# Design review: a minibinder against bacterial cytochrome c

The target was a bacterial cytochrome c. Its binding site was a mostly helical surface, rich in arginine and lysine and broken by glycines.

Target sequence: MKRTLLMLASILLLAPATLHADRNADFIKYRKAVYSSMKGHMGAVSRILRGRLNEYTGHIIDHAEALQRMAHLLPGLFPAGTGFGETAVKTAAKPEVWKHPEDFRKAAKRLEDASADLAETVRSGNVKAIRGKVGAIGKACKGCHQQFRRRD

Starting binder, 91 residues: MKEEEKEELVEKEFDIKYKILNLLEDEGLDDLEEKLSQDGPNVGGSPPKDAKEMRKEFVKFKEKYSDRMSPEIKKLFDEVIEAIDEWLELN

Modelled complex:
């Protein structure tokens, strides 16, 4: 009888922490899904530009607009408690995201603006500039990662 | 004239990187294609500080994986590095 009581008390002490960890895990999983879609759009644009899928050149603007919309979401995807080592779900997000929120918002804005600029470049028919605008998106991604993502 | 020359070098850097990516897959080096395309150096960098960083990353990637590269791939790495160097001379 005494061992059964102790086991029940131990279970009760853990319940609140388990419920909180599940919600933060859900935030991280959602953020990863958004990031994965952005990675997919970047990969698709790269594949089209490599010259083996020219019939899909008309899709580049759709990918650029999707990237712009996803980048717009980024500043809101990092609630407190969702950094590296804070939950059971793995994330590479560094504490700098929460320590320097203005710098993080600026980095996300650079990506959003670079994506919009690619979309406008394609819309205007300025084909010669497309590769440079894709390069600017890559630079924005890397710049944000260098400051706010833990390297594995 | 100088501005047009800069644009041609940027296009050359993209052309060479895309050739490397295609050739890596054609030669069955899909893991190196993924590393270069996903986590490797960008091209078309500006300002000069970023172009110098891109150059370093291409050199480092080539040195790390040289034993697995065909002579044609190694030559393309040298060509993209040269194109970056030519761009830096104009900037």
């Amino acid at each position: 009888m005494k061992r059964t009581l102790l086991m029940l008390a131990s279970i009760l002490l853990l319940a609140p922490a388990t419920l909180h960890a599940d919600r933060n895990a859900d935030f991280i999983k959602y953020r990863k899904a958004v990031y994965s879609s952005m990675k997919g759009h970047m990969g698709a644009v790269s594949r089209i530009l490599r010259g083996r899928l020219n019939e899909y050149t008309g899709h580049i603007i759709d990918h650029a607009e999707a990237l712009q919309r996803m980048a717009h979401l980024l500043p809101g995807l990092f609630p407190a408690g969702t950094g590296f080592g804070e939950t059971a779900v793995k994330t590479a997000a560094k504490p700098e995201v929460w320590k320097h929120p203005e710098d993080f918002r600026k980095a996300a804005k650079r990506l959003e603006d670079a994506s919009a600029d690619l979309a406008e470049t394609v819309r205007s028919g300025n084909v010669k500039a497309i590769r440079g605008k894709v390069g600017a998106i890559g630079k924005a991604c890397k710049g944000c990662h260098q400051q706010f993502r833990r390297r594995d | 004239m100088k501005e047009e020359e800069k644009e041609e070098l940027v296009e050359k850097e993209f052309d060479i990187k895309y050739k490397i990516l295609n050739l890596l897959e054609d030669e069955g080096l899909d893991d190196l294609e993924e590393k270069l395309s996903q986590d490797g150096p960008n091209v078309g960098g500006s300002p000069p500080k970023d172009a110098k960083e891109m150059r370093k990353e291409f050199v480092k990637f080539k040195e790390k994986y040289s034993d697995r590269m065909s002579p044609e791939i190694k030559k393309l790495f040298d060509e993209v590095i040269e194109a970056i160097d030519e761009w830096l001379e104009l900037n």

All structures and binding effects described here were inferred by computation, not observed in experiments.

In the starting model, the binder's first helix lay against target Arg47, Leu49, Arg50, Arg52 and Arg131. Its second helix reached target Lys39, Arg47 and Arg50, while the following loop and third helix met target Gly138, Lys139 and Lys142. Each variant was made from the best binder so far, called the template, and compared with it.

## Asn42→Val

What Asn42→Val produced was tighter predicted binding. In the binder's loop, asparagine had touched target Gly138 and hydrogen-bonded to its backbone. Valine gave up that bond but rested against target Gly135, Gly138, Lys139 and Lys142. Glycines leave a helix surface open, which probably suited a compact hydrophobic side chain. This variant became the template.

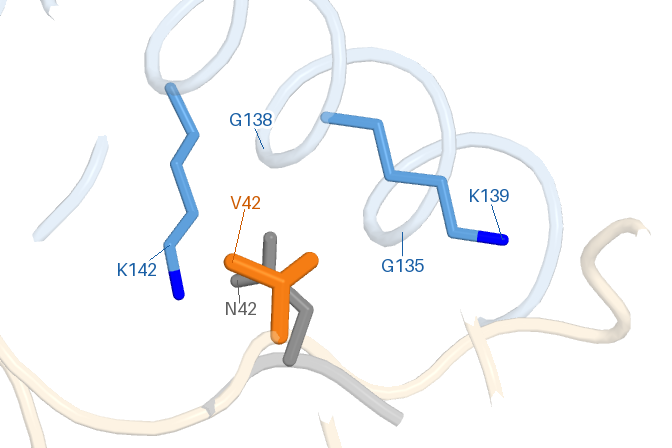
Asn42→Val near target Gly135, Gly138, Lys139 and Lys142, with the old side chain gray, the new one orange and target residues blue. Each close-up shows one of several predicted models, with close polar atoms joined by dashes; only those that persist from model to model count as bonds in the text.

## Asp15→Trp

Asp15→Trp, modelled on the target: probable impairment. A salt bridge from the first helix to target Arg131 gave way to simple packing, which apparently could not repay the lost charge pairing. Asp15 stayed.

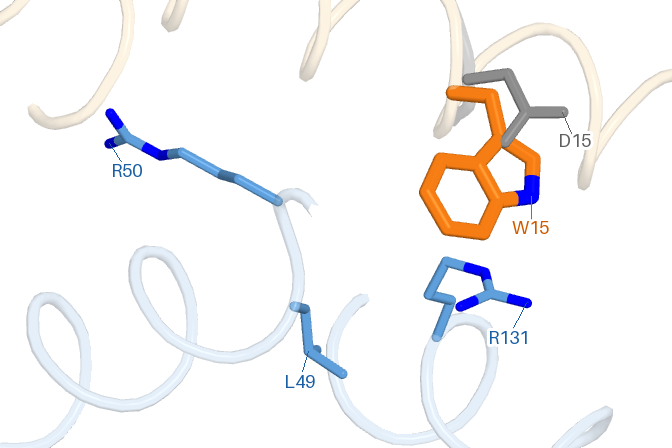
Asp15→Trp near target Leu49, Arg50 and Arg131.

## Glu11→Trp

With Glu11→Trp, the binder was predicted to be poorer than the template. One helical turn from Asp15, this glutamate had also formed a salt bridge with target Arg131. Tryptophan merely lay against the arginine, again suggesting that bulk was no substitute for a polar partner.

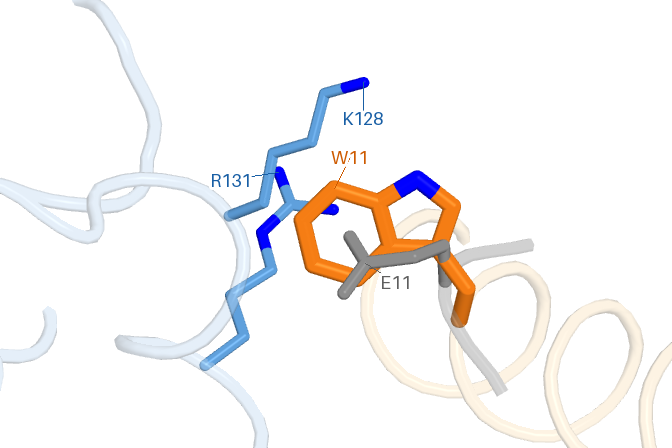
Glu11→Trp near target Lys128 and Arg131.

## Leu21→Lys

Leu21→Lys produced weaker computed binding. Both side chains leaned from the first helix onto target Arg50, but lysine brought a positive charge close to it, probably causing repulsion. Binder Glu33 also lost its salt bridge to target Arg47. Leucine was retained.

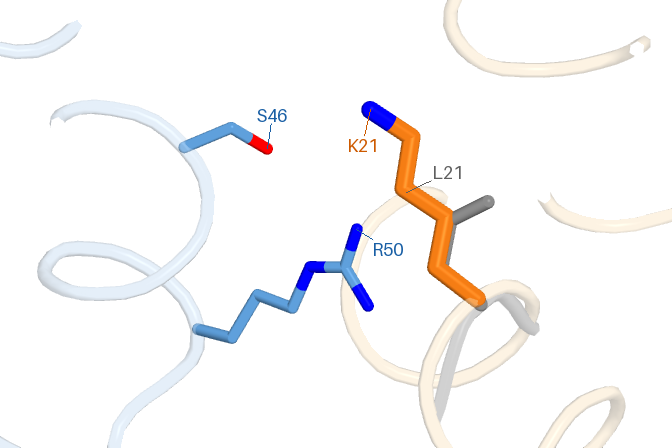
Leu21→Lys near target Ser46 and Arg50.

## Tyr18→Phe

The prediction for Tyr18→Phe: probably a wash. This first-helix ring still sat against target Leu49 and Arg50 and now also touched Arg131. The hydroxyl seemed dispensable, but the template was unchanged.

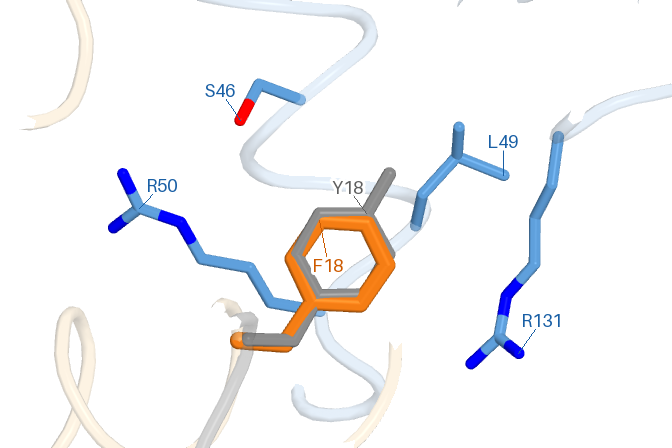
Tyr18→Phe near target Ser46, Leu49, Arg50 and Arg131.

## Val43→Ser

Val43→Ser was expected to make a poorer binder than the template. Either loop residue only grazed target Gly135, so the contacts did not explain the difference. Valine stayed.

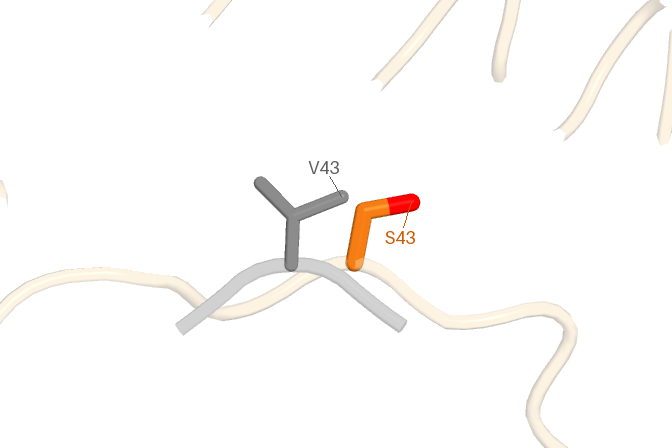
Val43→Ser, with no target residue near enough to be drawn.

## Glu57→Lys

What Glu57→Lys produced was weaker modelled binding. The third helix lost its salt bridge to target Lys142, and the new lysine found no lasting partner. Binder Pro41 and Pro47 gained contacts, while Val42 lost those with target Gly138 and Lys139. Reversing a complementary charge was the likely cost, and the mutation was dropped.

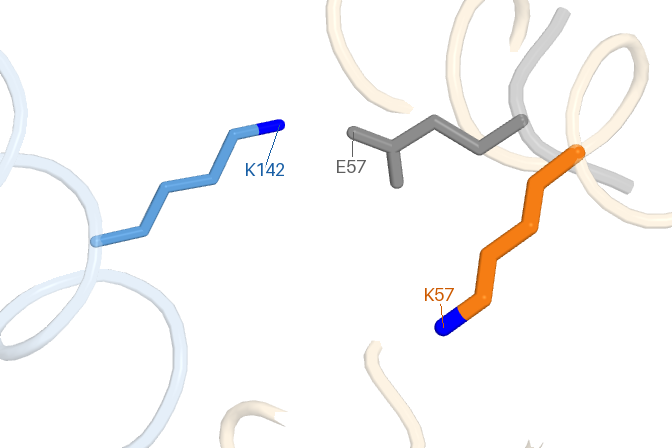
Glu57→Lys near target Lys142.

## Glu11→Gly / Glu25→Tyr / Lys49→Asn / Asp50→Pro

These four mutations, modelled on the target: probable severe impairment. In the first helix, Gly11 lost the salt bridge to target Arg131 and Tyr25 lost those to Arg47 and Arg50, leaving only glancing contacts. In the third, position 49 had no stable target contact before or after, and Pro50 lost a faint one with target Lys139.

The binder also shifted, and its Val42 parted from that lysine. Lost charge pairs and helix destabilization by glycine and proline were plausible causes, but no single mutation could be blamed. None was kept.

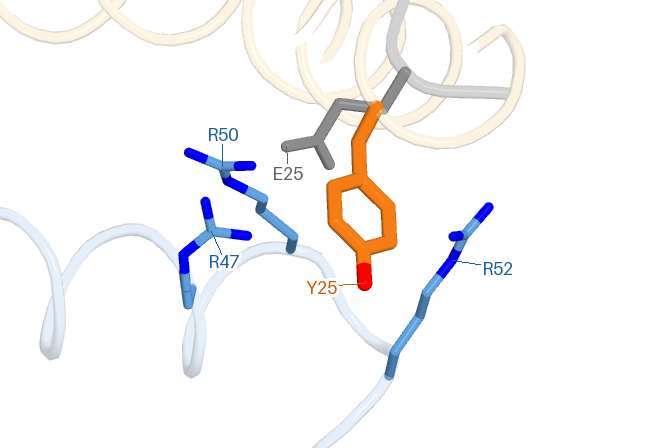
Glu25→Tyr near target Arg47, Arg50 and Arg52.

## Glu57→Asp

With Glu57→Asp, the binder was predicted to be on par with the template. The shorter acid preserved the salt bridge to target Lys142, and binder Asp50 settled against target Lys139. Set beside the lysine variant, this suggested that charge mattered more than length here. The template kept Glu57.

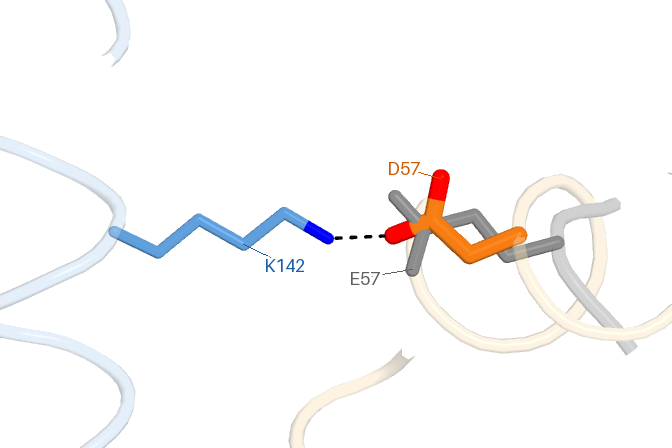
Glu57→Asp near target Lys142.

## Glu11→Arg

Glu11→Arg produced weaker predicted binding. The salt bridge to target Arg131 disappeared, and the new arginine only brushed target Lys128 and Arg131, as might be expected between like charges. Binder Phe14 gained contact with target Val134, apparently too little to compensate. Glu11 stayed.

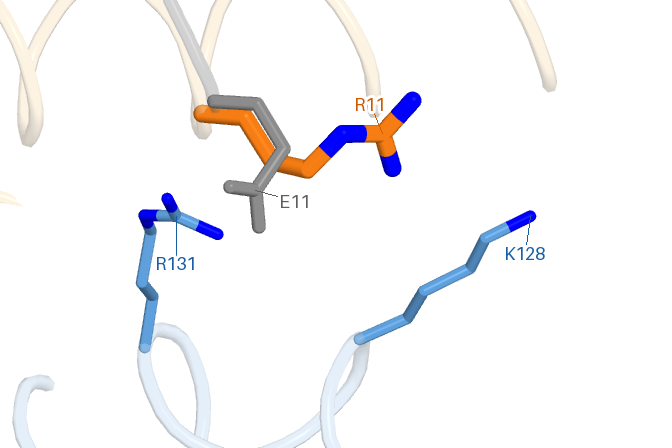
Glu11→Arg near target Lys128 and Arg131.

## Phe14→Trp

Phe14→Trp, modelled on the target: probable improvement. On the first helix, phenylalanine had rested on target Arg131. Tryptophan kept that contact and extended to target Gly135. Covering this open patch probably outweighed the loss of binder Val42's contact with target Lys139. Trp14 joined the template.

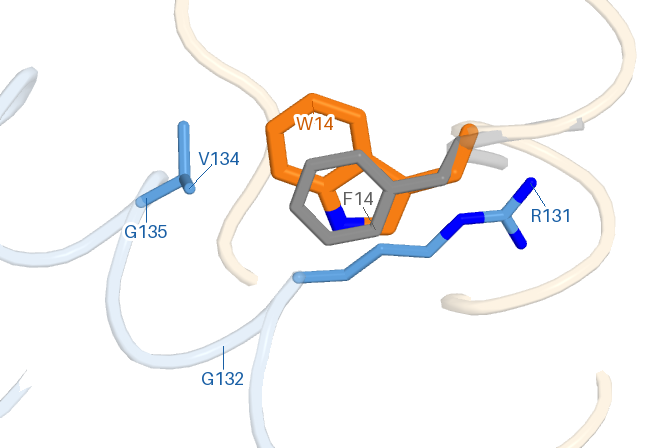
Phe14→Trp near target Arg131, Gly132, Val134 and Gly135.

## Trp14→Glu

Trp14→Glu was expected to make a far poorer binder than the template. Without the ring over target Arg131 and Gly135, the binder could no longer be placed reliably. Despite the site's positive charge, this position seemed to need a broad packing surface more than an acid. Tryptophan was retained.

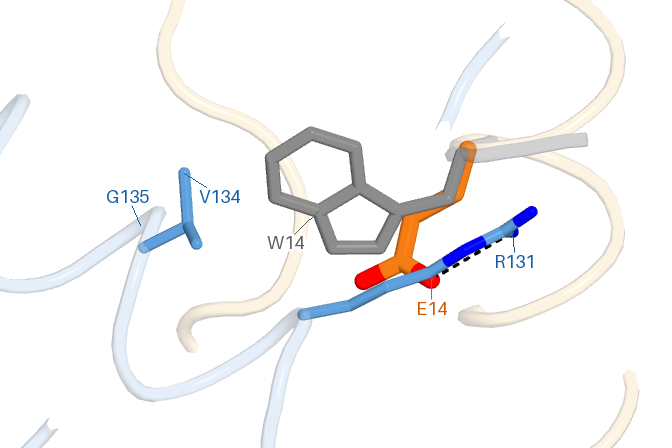
Trp14→Glu with target Arg131, Val134 and Gly135.

## Trp14→Thr / Tyr18→Trp / Asn22→Glu / Gly44→Asp

What this combination produced was far weaker computed binding. In the template, Trp14 and Tyr18 had together covered target Leu49, Arg50, Arg131 and Gly135. Binder Asn22 had hydrogen-bonded to target Arg50, and loop residue Gly44 had skimmed target Lys139. The variant gave no dependable arrangement from which to read new contacts and was discarded. Losing Trp14 was a plausible contributor, though its effect was not isolated here.

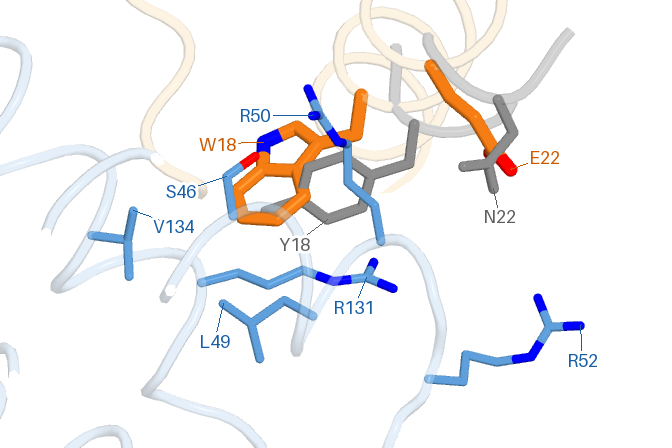
Tyr18→Trp / Asn22→Glu with target Leu49, Arg50, Arg52 and Arg131.

## Glu25→Asp

The prediction for Glu25→Asp: probable improvement. Aspartate kept both salt bridges, to target Arg47 and Arg50. Elsewhere, binder Asp39 gained a salt bridge to target Lys39, Asp50 packed against target Lys139, and Glu53 hydrogen-bonded to target Gln146, while Asn22 lost a hydrogen bond to target Arg50. The shorter acid may have let the binder seat more favorably. It was carried forward.

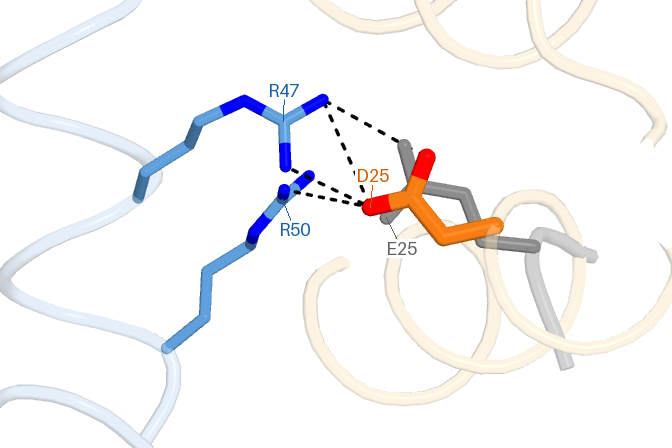
Glu25→Asp near target Arg47 and Arg50.

## Pro41→Leu

With Pro41→Leu, the binder was predicted to be far poorer than the template. Proline had only lightly touched target Lys142, and leucine made no persistent contact. However, binder Asp39 lost its salt bridge to target Lys39, and target Lys142 lost both a backbone hydrogen bond from binder Gly40 and packing from Val42, gaining only contact with binder Glu53. Proline's rigidity probably held the loop in shape, and it stayed.

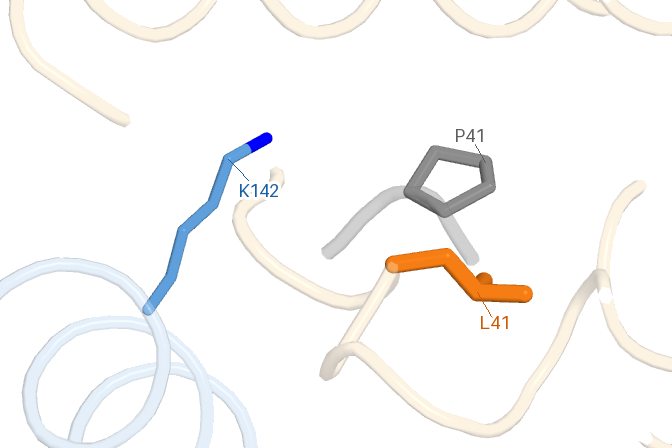
Pro41→Leu near target Lys142.

## Glu11→Gln / Tyr18→Phe / Ser37→Gln / Gln38→Phe

Together, these mutations produced tighter predicted binding. Gln11 replaced the salt bridge to target Arg131 with hydrogen bonds, and Phe18 kept tyrosine's contacts. On the second helix, Gln37 hydrogen-bonded to target Ser46 and Arg50, where serine had lacked a regular partner. Phe38 gave up a hydrogen bond to the backbone of target Lys39 but still lay against that residue and now reached target Gly43. The salt bridge to target Lys39 passed from binder Asp39 to Glu34.

Tyr18→Phe alone had been neutral in an earlier template, so the gain probably arose among the other three, whose shares could not be separated. All four were kept.

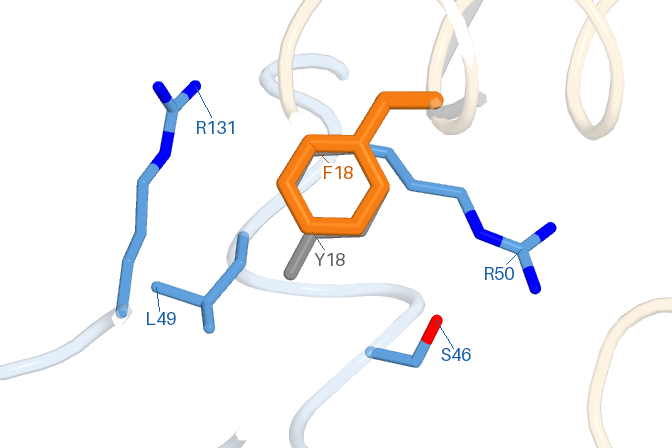
Tyr18→Phe near target Ser46, Leu49, Arg50 and Arg131.

## The resulting design and what the target favored

The best design carried Glu11→Gln / Phe14→Trp / Tyr18→Phe / Glu25→Asp / Ser37→Gln / Gln38→Phe / Asn42→Val. It was predicted to bind far better than the starting binder, with a confidently modelled interface.

Final sequence: MKEEEKEELVQKEWDIKFKILNLLDDEGLDDLEEKLQFDGPVVGGSPPKDAKEMRKEFVKFKEKYSDRMSPEIKKLFDEVIEAIDEWLELN

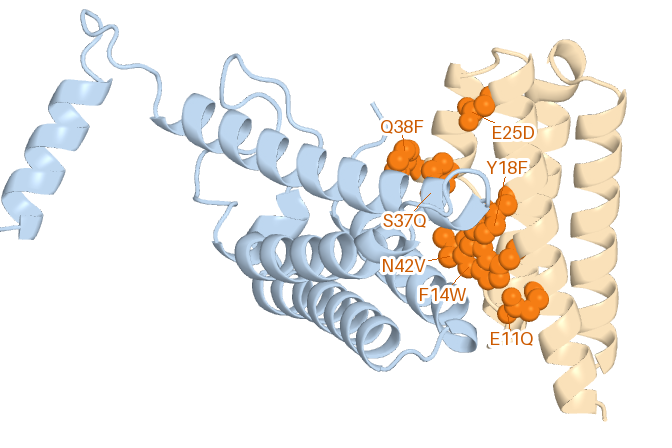
The whole final complex, with the target pale blue, the binder pale orange and side chains that differ from the start as orange spheres.

The predictions favored acids facing the target's basic residues: binder Asp15 at target Arg131, Asp25 and Glu33 at Arg47 and Arg50, Asp26 at Arg52, Glu34 at Lys39, Asp50 at Lys139, and either acid at position 57 opposite Lys142. Binder position 11 suited a polar partner for target Arg131, either glutamate or, in the combination tested, glutamine.

Among those charges, the models favored hydrophobic cover: binder Trp14 and Val42 over the target's exposed glycines, tyrosine or phenylalanine at 18, and leucine at 21. Binder Gln37 and Phe38 extended the interface, though neither was tested alone. The loop fared best with Pro41 and Val43, despite their sparse contacts.

The predictions argued against placing positive charges at binder positions 11, 21 or 57, trading the salt bridges at 11 or 15 for bulk, removing the aromatic ring at 14, and assuming that a loop residue with little target contact was free to change.